Side-chain replacements in a minibinder for an Xre/MbcA/ParS-like antitoxin

The target is an antitoxin Xre/MbcA/ParS-like toxin-binding domain-containing protein, or one domain of it: MNLAYAYPASRFEPATLVDLNARAERERLSKSALQGFFNLASAWRLRDEDARELLGGLSSSAFYEWKKNPDRLLEVDRITRISYLIGIYKALHILYGDKLADEWVSLPNSNRVFAGRSPLAFMLGGGLLAMQTVRKLLEARRGGI

The starting design is a 72-residue helical minibinder: MVSLKEVKELWGNHAFLRREFKKIMKNRRKMSEKNGDDEIAKQFSESEKRLEKMSDEELKKFIKDFLKLLGQ

Predicted complex (target, then binder):
Amino acid sequence: MNLAYAYPASRFEPATLVDLNARAERERLSKSALQGFFNLASAWRLRDEDARELLGGLSSSAFYEWKKNPDRLLEVDRITRISYLIGIYKALHILYGDKLADEWVSLPNSNRVFAGRSPLAFMLGGGLLAMQTVRKLLEARRGGI
Amino acid sequence: MVSLKEVKELWGNHAFLRREFKKIMKNRRKMSEKNGDDEIAKQFSESEKRLEKMSDEELKKFIKDFLKLLGQ
């Protein structure tokens, strides 16, 4: 199995500083961010209501419209959420391989951060701050077994 | 690569498990190299070598520890 086909495409690589308050930067990044998010949602087999919540909330009709046409300007909050989620997705695939990585987010998790909740449930309940926590947890593991 | 279900269902198939966990370590090495993390990549290269030579009992402990870090 080839890792290039297991990851969604992403423009949120950590090597570049981006000012998301600048509209021009958001215009440049939004389509790729949404494409990456929908690929991630598919890989994680997210319910549509959960995917909408991870994006920061939007109507069912807007969600389907954005899926059909991801060429949209996103608010800072939504791009920031997507950035964390894609970072989590990438970290998982490095750490665990494609199948375990995609399963992980929905599995009940005994780590004290999750305390038996799935990482998905943790992020749905805690929003952006929970996403930051998960990304931090996984980043700490990249250097070890 | 291996799923959690496959690890559980094929727990006695040590050749399969060794092969699959070597693939995971190889993937970690390649991604670390791509990211310029050469020291980290060396750690995973060493893990690949250890997995090749581990006894079956050592392999099962390695996998249990791996899954524990996953939260499983």
């Amino acid at each position: 199995m080839n890792l290039a086909y297991a990851y969604p495409a992403s423009r949120f690589e950590p090597a570049t500083l981006v000012d998301l308050n600048a509209r021009a930067e958001r215009e440049r990044l939004s389509k790729s961010a949404l494409q990456g998010f929908f690929n991630l949602a598919s890989a994680w087999r997210l319910r549509d209501e959960d995917a909408r919540e991870l994006l920061g909330g939007l109507s069912s009709s807007a969600f389907y419209e954005w899926k059909k046409n991801p060429d949209r300007l996103l608010e800072v909050d939504r791009i920031t959420r997507i950035s964390y989620l894609i970072g989590i997705y990438k970290a998982l695939h490095i750490l665990y391989g494609d199948k375990l990585a995609d399963e992980w987010v929905s599995l009940p998790n005994s780590n004290r951060v999750f305390a038996g909740r799935s990482p998905l449930a943790f992020m749905l309940g805690g929003g952006l701050l929970a996403m930051q926590t998960v990304r931090k947890l996984l980043e700490a593991r990249r250097g070890g077994i | 690569m291996v799923s959690l279900k496959e690890v559980k269902e094929l727990w006695g198939n040590h050749a399969f498990l060794r092969r699959e966990f070597k693939k995971i370590m190889k993937n970690r090495r390649k991604m670390s190299e791509k990211n310029g993390d050469d020291e980290i990549a060396k750690q995973f290269s060493e893990s690949e070598k250890r997995l090749e030579k581990m006894s079956d009992e050592e392999l099962k402990k390695f996998i249990k520890d791996f899954l524990k870090l996953l939260g499983q």

The site centres on target residues H93 to S110, a partly helical stretch that mixes nonpolar and aromatic side chains (I94, L95, Y96, L100, W104, L107) with charged ones (D98, K99, E103). It also includes the target's tail, R141 to I145, and a loop around F12. All structures are computed, and changes in binding are a model's estimates, not measurements. Each trial makes one replacement in the reference, the best design so far, which at first is the starting design.

Trial 1 makes M31R in binder helix 2, where the methionine rests against target I94. The variant comes out far behind in the prediction. No reliable pose emerges, possibly because a charged side chain is poorly accommodated against nonpolar I94.

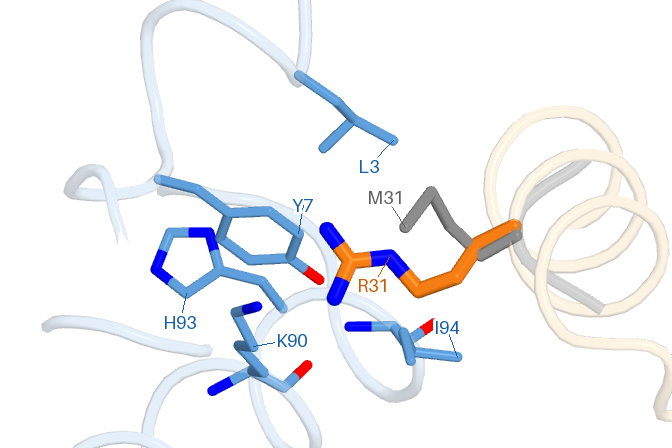
M31R laid onto the reference pose near target H93 and I94, with the old side chain gray, the new one orange and target residues blue. Only one of the repeated predictions is pictured each time, with dashes for its possible hydrogen bonds; the discussion ignores those that don't recur across predictions.

Trial 2 makes L69E in helix 4. The leucine touches target I145, and its backbone hydrogen-bonds to target R141. The replacement is predicted to be highly advantageous and enters the reference. Glutamate keeps the backbone bond and gives up I145. Binder Q72 shifts from target L107 and P108 to R141, and binder D37 loses its salt bridge to target R142. These contacts do not explain the gain, though a negative charge may suit the tail's arginines.

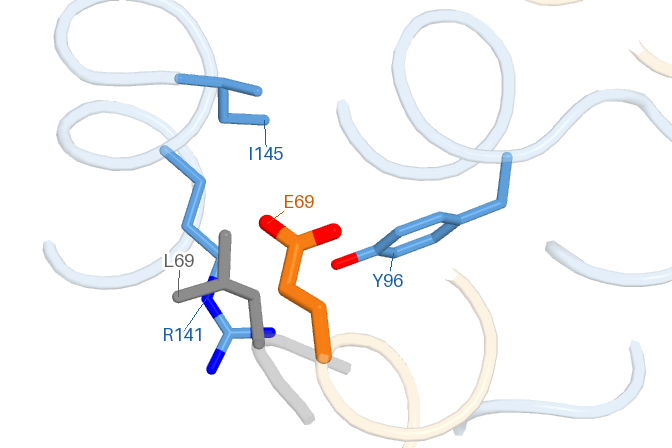
L69E beside target Y96, R141 and I145.

Trial 3, D65Q, alters a helix 4 residue with no persistent target contact. It is predicted to be tolerated, without benefit, and the reference stands. Glutamine also stays clear of the target, which probably explains the indifference, although binder D37 picks up a salt bridge to target R11.

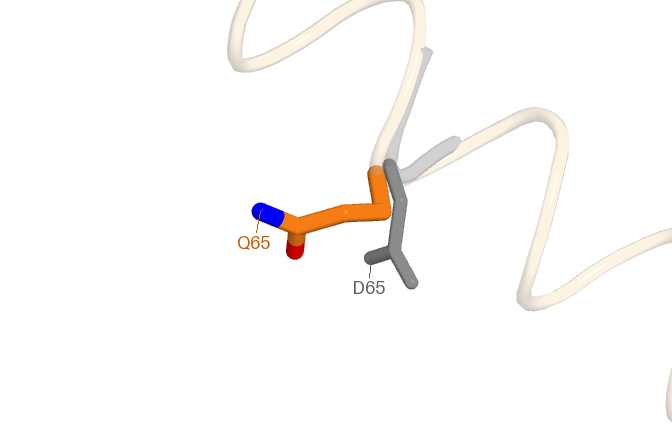
D65Q, with no target residue close enough to be drawn.

Trial 4 makes V2L in the binder's opening loop, where valine only grazes target K99 and L100. The variant falls behind in the prediction. Leucine forms a backbone hydrogen bond with L100, but binder M1 shifts and binder E6 loses its salt bridge to K99. The rearrangement seems to cost more than it returns.

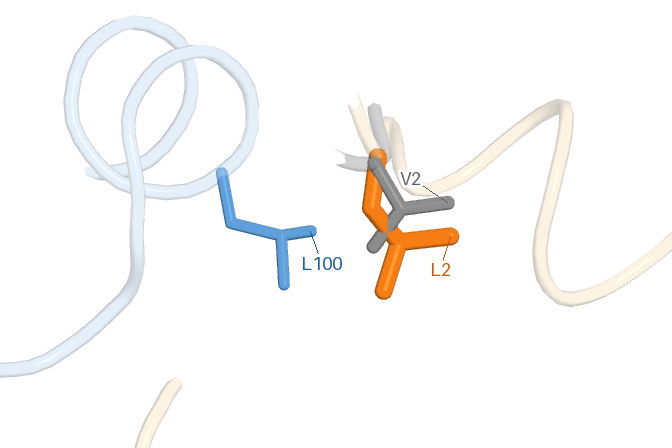
V2L beside target L100.

In trial 5, E6L replaces the helix 1 glutamate that pairs with target K99. This is predicted to be severely damaging. Leucine finds no lasting contact, and binder M1 and L4 lose contacts with target D98 and L100, respectively. The charge pair may help hold this whole end of the binder in place.

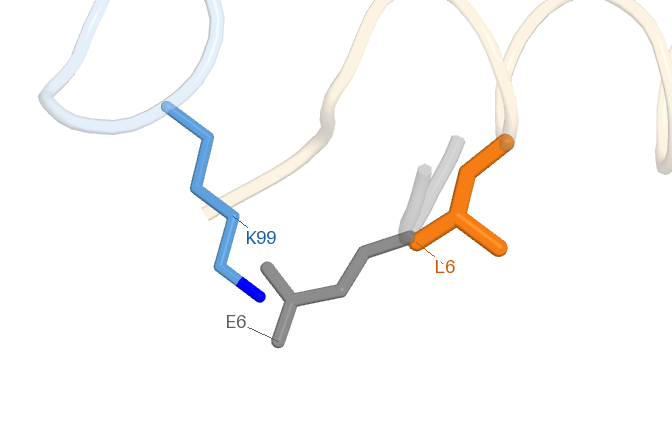
E6L beside target K99.

Trial 6 makes F66G, at a helix 4 ring lying against target Y96. The prediction puts the variant far behind, with no dependable placement on the target. Glycine removes the packing surface and tends to destabilize helices, and either effect could be responsible.

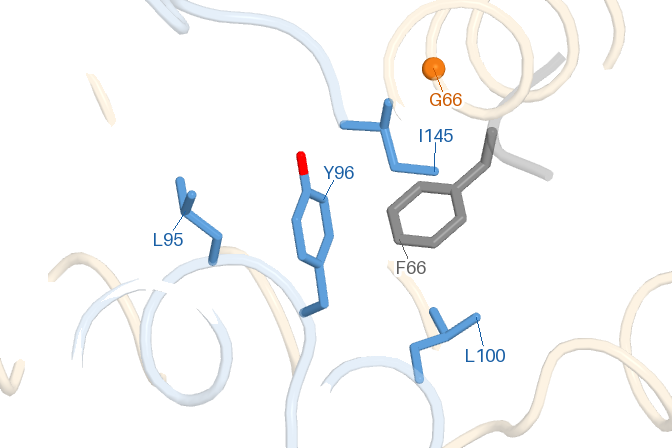
F66G among target L95, Y96, L100 and I145.

Trial 7, I24V, shortens a helix 2 side chain that also meets target Y96. It comes out behind in the prediction. Valine still reaches Y96, but with one carbon fewer it probably fills the space less well.

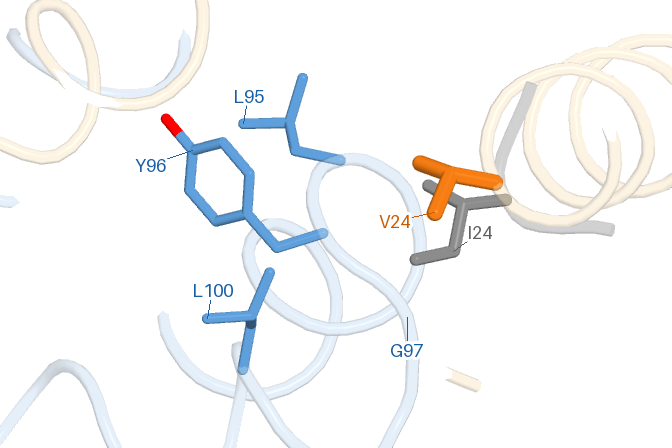
I24V near target L95, Y96, G97 and L100.

Trial 8 makes I24K at the same contact with target Y96. The replacement is predicted to be very damaging, and the complex cannot be modelled with confidence. Taken with the valine result, this suggests that the position needs both sufficient bulk and nonpolar character.

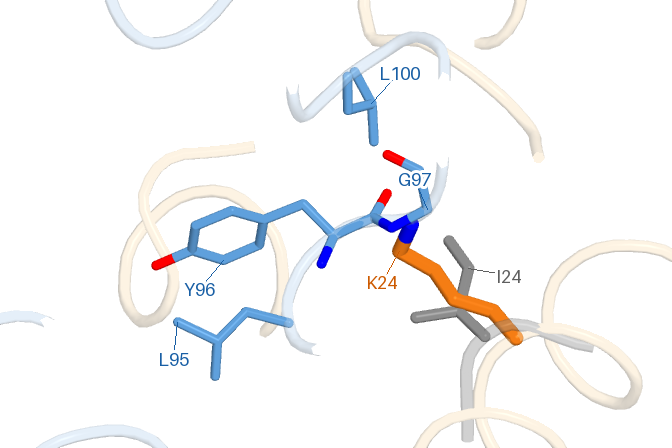
I24K laid onto the reference pose near target L95, Y96, G97 and L100.

Trial 9 makes L70F in helix 4, where leucine lies against target Y96 and W104 and bonds to W104 through its backbone. The variant comes out far ahead in the prediction and becomes the reference, now carrying L69E and L70F. Phenylalanine keeps those contacts, reaches target L100 and L107, and adds a backbone hydrogen bond to target N109. The larger ring appears to fill this hydrophobic pocket more completely.

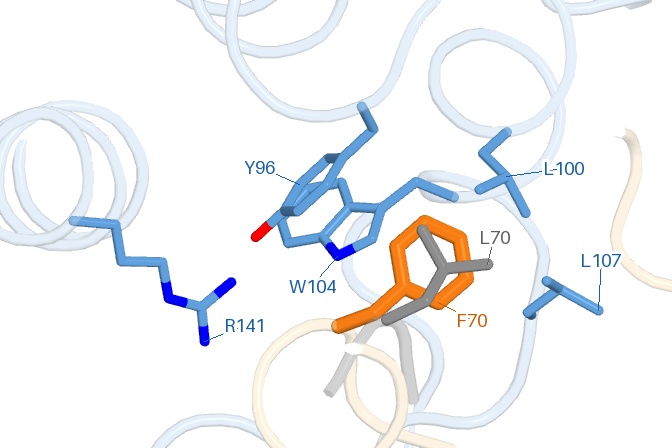
L70F among target Y96, L100, W104 and L107.

Trial 10, E6Y, again replaces the partner of target K99. A large loss is predicted. Tyrosine leans on K99 but cannot pair with its charge, and binder M1 and S3 lose their hold on target G97 to K99, despite new contacts elsewhere. As with leucine, the missing negative charge is the likely cause.

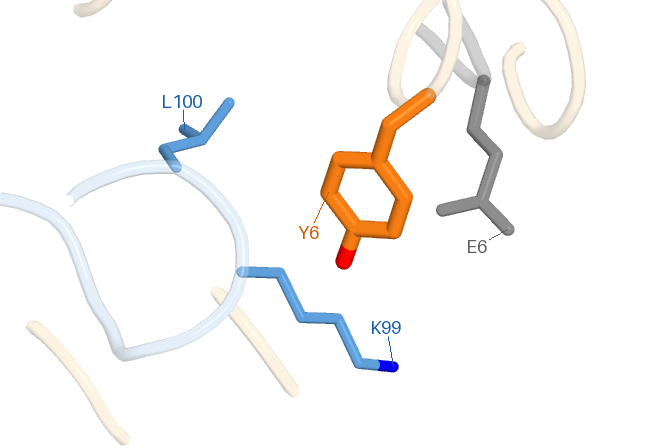
E6Y beside target K99 and L100.

Trial 11 makes F44Y in helix 3, where phenylalanine only brushes target R142, G144 and I145. The replacement is predicted to be advantageous and joins L69E and L70F in the reference. Tyrosine settles against target G143 and hydrogen-bonds to its backbone, while binder N35 and S47 gain bonds to the target backbone at F12 and I145. The added hydroxyl plausibly gives the tail's exposed backbone a polar partner.

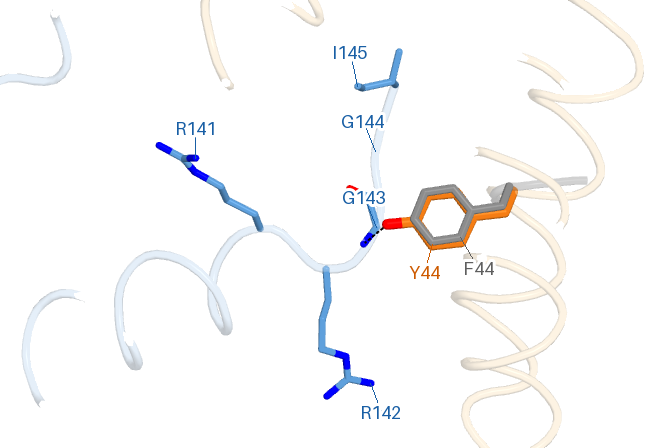
F44Y along target R141 to I145.

Trial 12, Q43A, trims a helix 3 residue in marginal contact with target G143. The variant comes out level in the prediction and is not kept. Alanine makes no stable contact, suggesting that the glutamine contributes little.

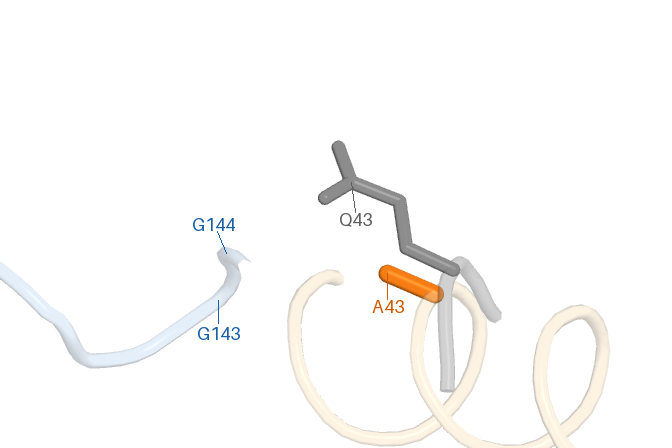
Q43A near target G143 and G144.

Trial 13 repeats V2L on the present reference, whose valine still skims target K99 and L100. It is predicted to be damaging. The backbone bond to L100 again appears as the salt bridge from binder E6 disappears, and binder F66 also leaves target I145. The recurrence supports the idea that a larger residue here disturbs the charge pair.

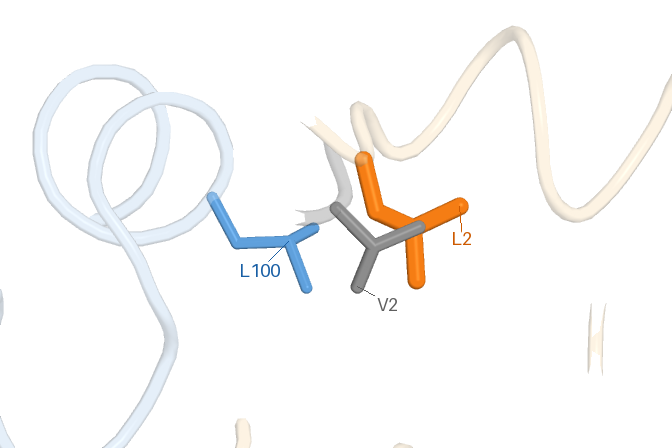
V2L next to target L100.

Trial 14 makes F66D, at a ring that now touches target Y96, L100 and I145. The variant trails far behind in the prediction and has no trustworthy pose. Burying a carboxylate would be costly, but the glycine result suggests that losing the ring may be enough.

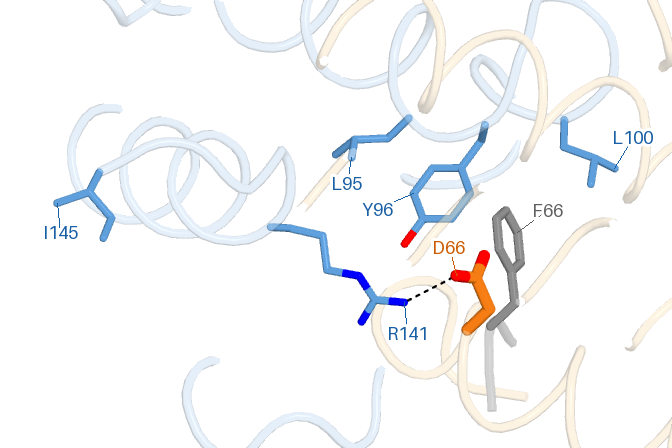
F66D among target Y96, L100 and I145.

In trial 15, I40Y enlarges a helix 3 residue resting on target R142 and G143. The replacement is predicted to be tolerated, and the reference is unchanged. Tyrosine keeps the same partners, while binder N35 loses its bond to target F12. There seems to be room for a ring but no reward for it.

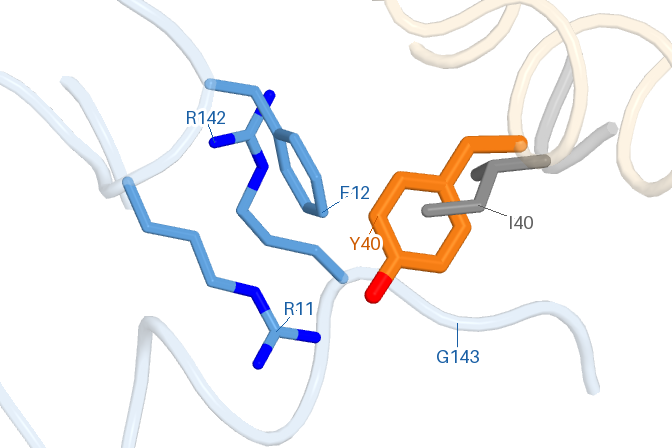
I40Y near target R11, F12, R142 and G143.

Trial 16 makes R28N in helix 2. The arginine lies along target I94 and L95 and hydrogen-bonds to the L95 backbone. The variant comes out far behind in the prediction. Asparagine touches both residues and bonds to both backbones, so local contacts do not explain the loss. The cause may be indirect, since binder D37, Y44 and F66 each lose an interaction with the target's tail.

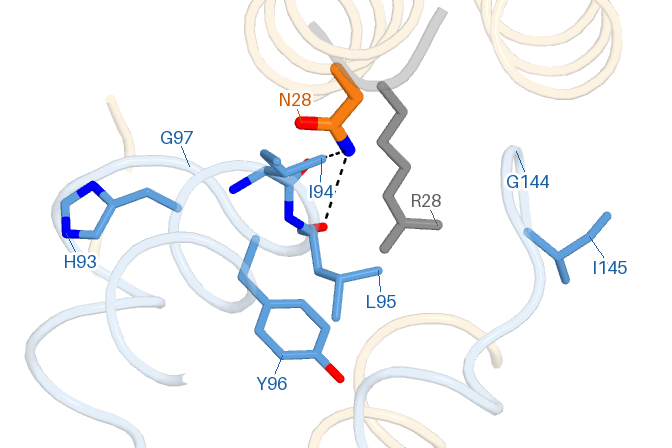
R28N near target I94, L95, G144 and I145.

Trial 17, F70M, replaces the ring seated among target Y96, L100, W104 and L107. The prediction places it behind the reference. Methionine keeps the backbone bonds and most of the packing but misses L107, and neighbouring contacts rearrange. Like leucine, it probably fills the pocket less well than a broad, rigid ring.

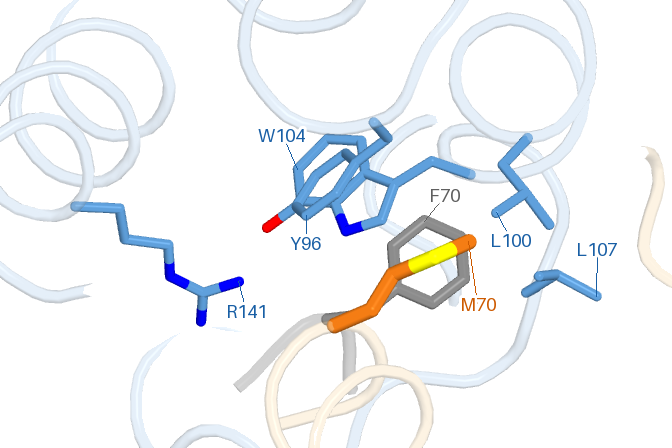
F70M among target Y96, L100, W104 and L107.

Trial 18 makes G71M in the binder's closing loop, where the glycine backbone hydrogen-bonds to target S110. This is predicted to be damaging. Methionine preserves that bonding and touches target L107, but binder Q72 loses L107 and P108, and binder F70 loses its bond to target N109. Glycine may allow a close fit that a long side chain disrupts.

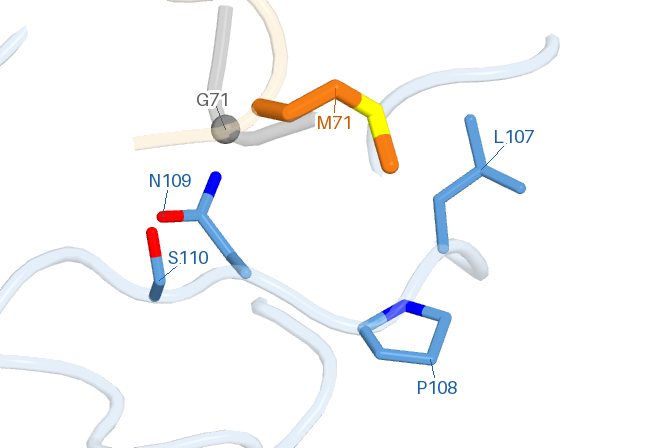
G71M beside target L107 to S110.

Trial 19 makes Y44H, at the tyrosine that touches target G143 and bonds to its backbone. The variant comes out about even in the prediction and is not adopted. Histidine still meets G143 but bonds to the backbone of target R142, suggesting that either polar ring can serve the tail.

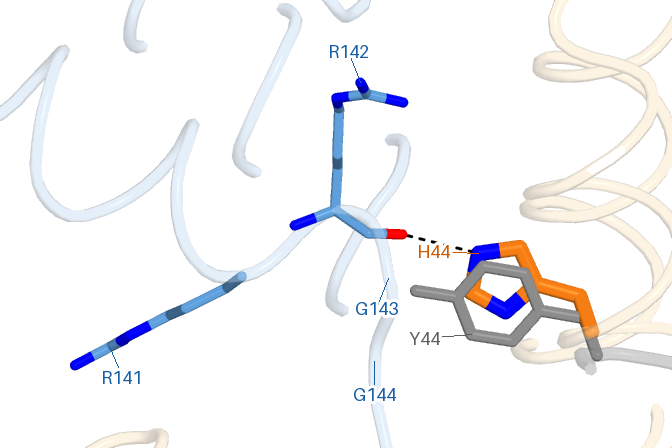
Y44H along target R141 to G144.

The best design overall carries F44Y, L69E and L70F, has a confidently modelled interface, and comes out far ahead of the start in the prediction: MVSLKEVKELWGNHAFLRREFKKIMKNRRKMSEKNGDDEIAKQYSESEKRLEKMSDEELKKFIKDFLKEFGQ

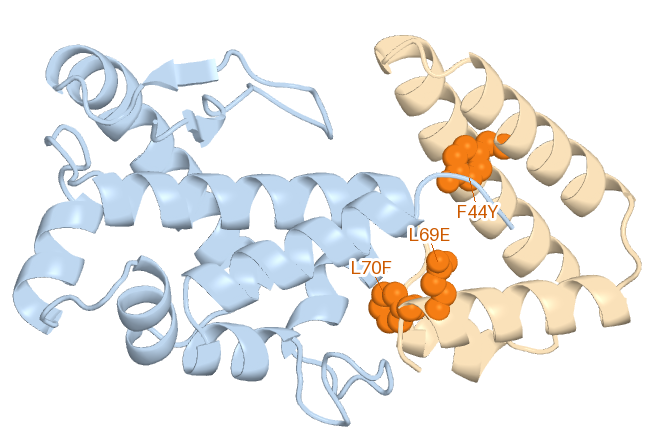
The final complex, with the target pale blue, the binder pale orange and the side chains of Y44, E69 and F70 as orange spheres.

The predictions favor a nonpolar core around target I94, Y96, L100 and W104. On the binder, this means phenylalanine at 70 in preference to leucine or methionine, phenylalanine at 66, isoleucine at 24 and methionine at 31. Around the core, they favor glutamate at 6 to pair with target K99, and glutamate at 69, which forms a salt bridge with target R141 in the final model. Arginine is preferred to asparagine at binder position 28, and position 44 suits a ring that can hydrogen-bond to the backbone of the target's tail.

Binder positions 40, 43 and 65 tolerate the replacements tried. The changes to avoid, according to the predictions, are introducing charge at 24, 31 or 66, shrinking 24, 28 or 66, removing the negative charge at 6, and adding bulk at 2 or 71, where a new contact comes at the expense of existing ones.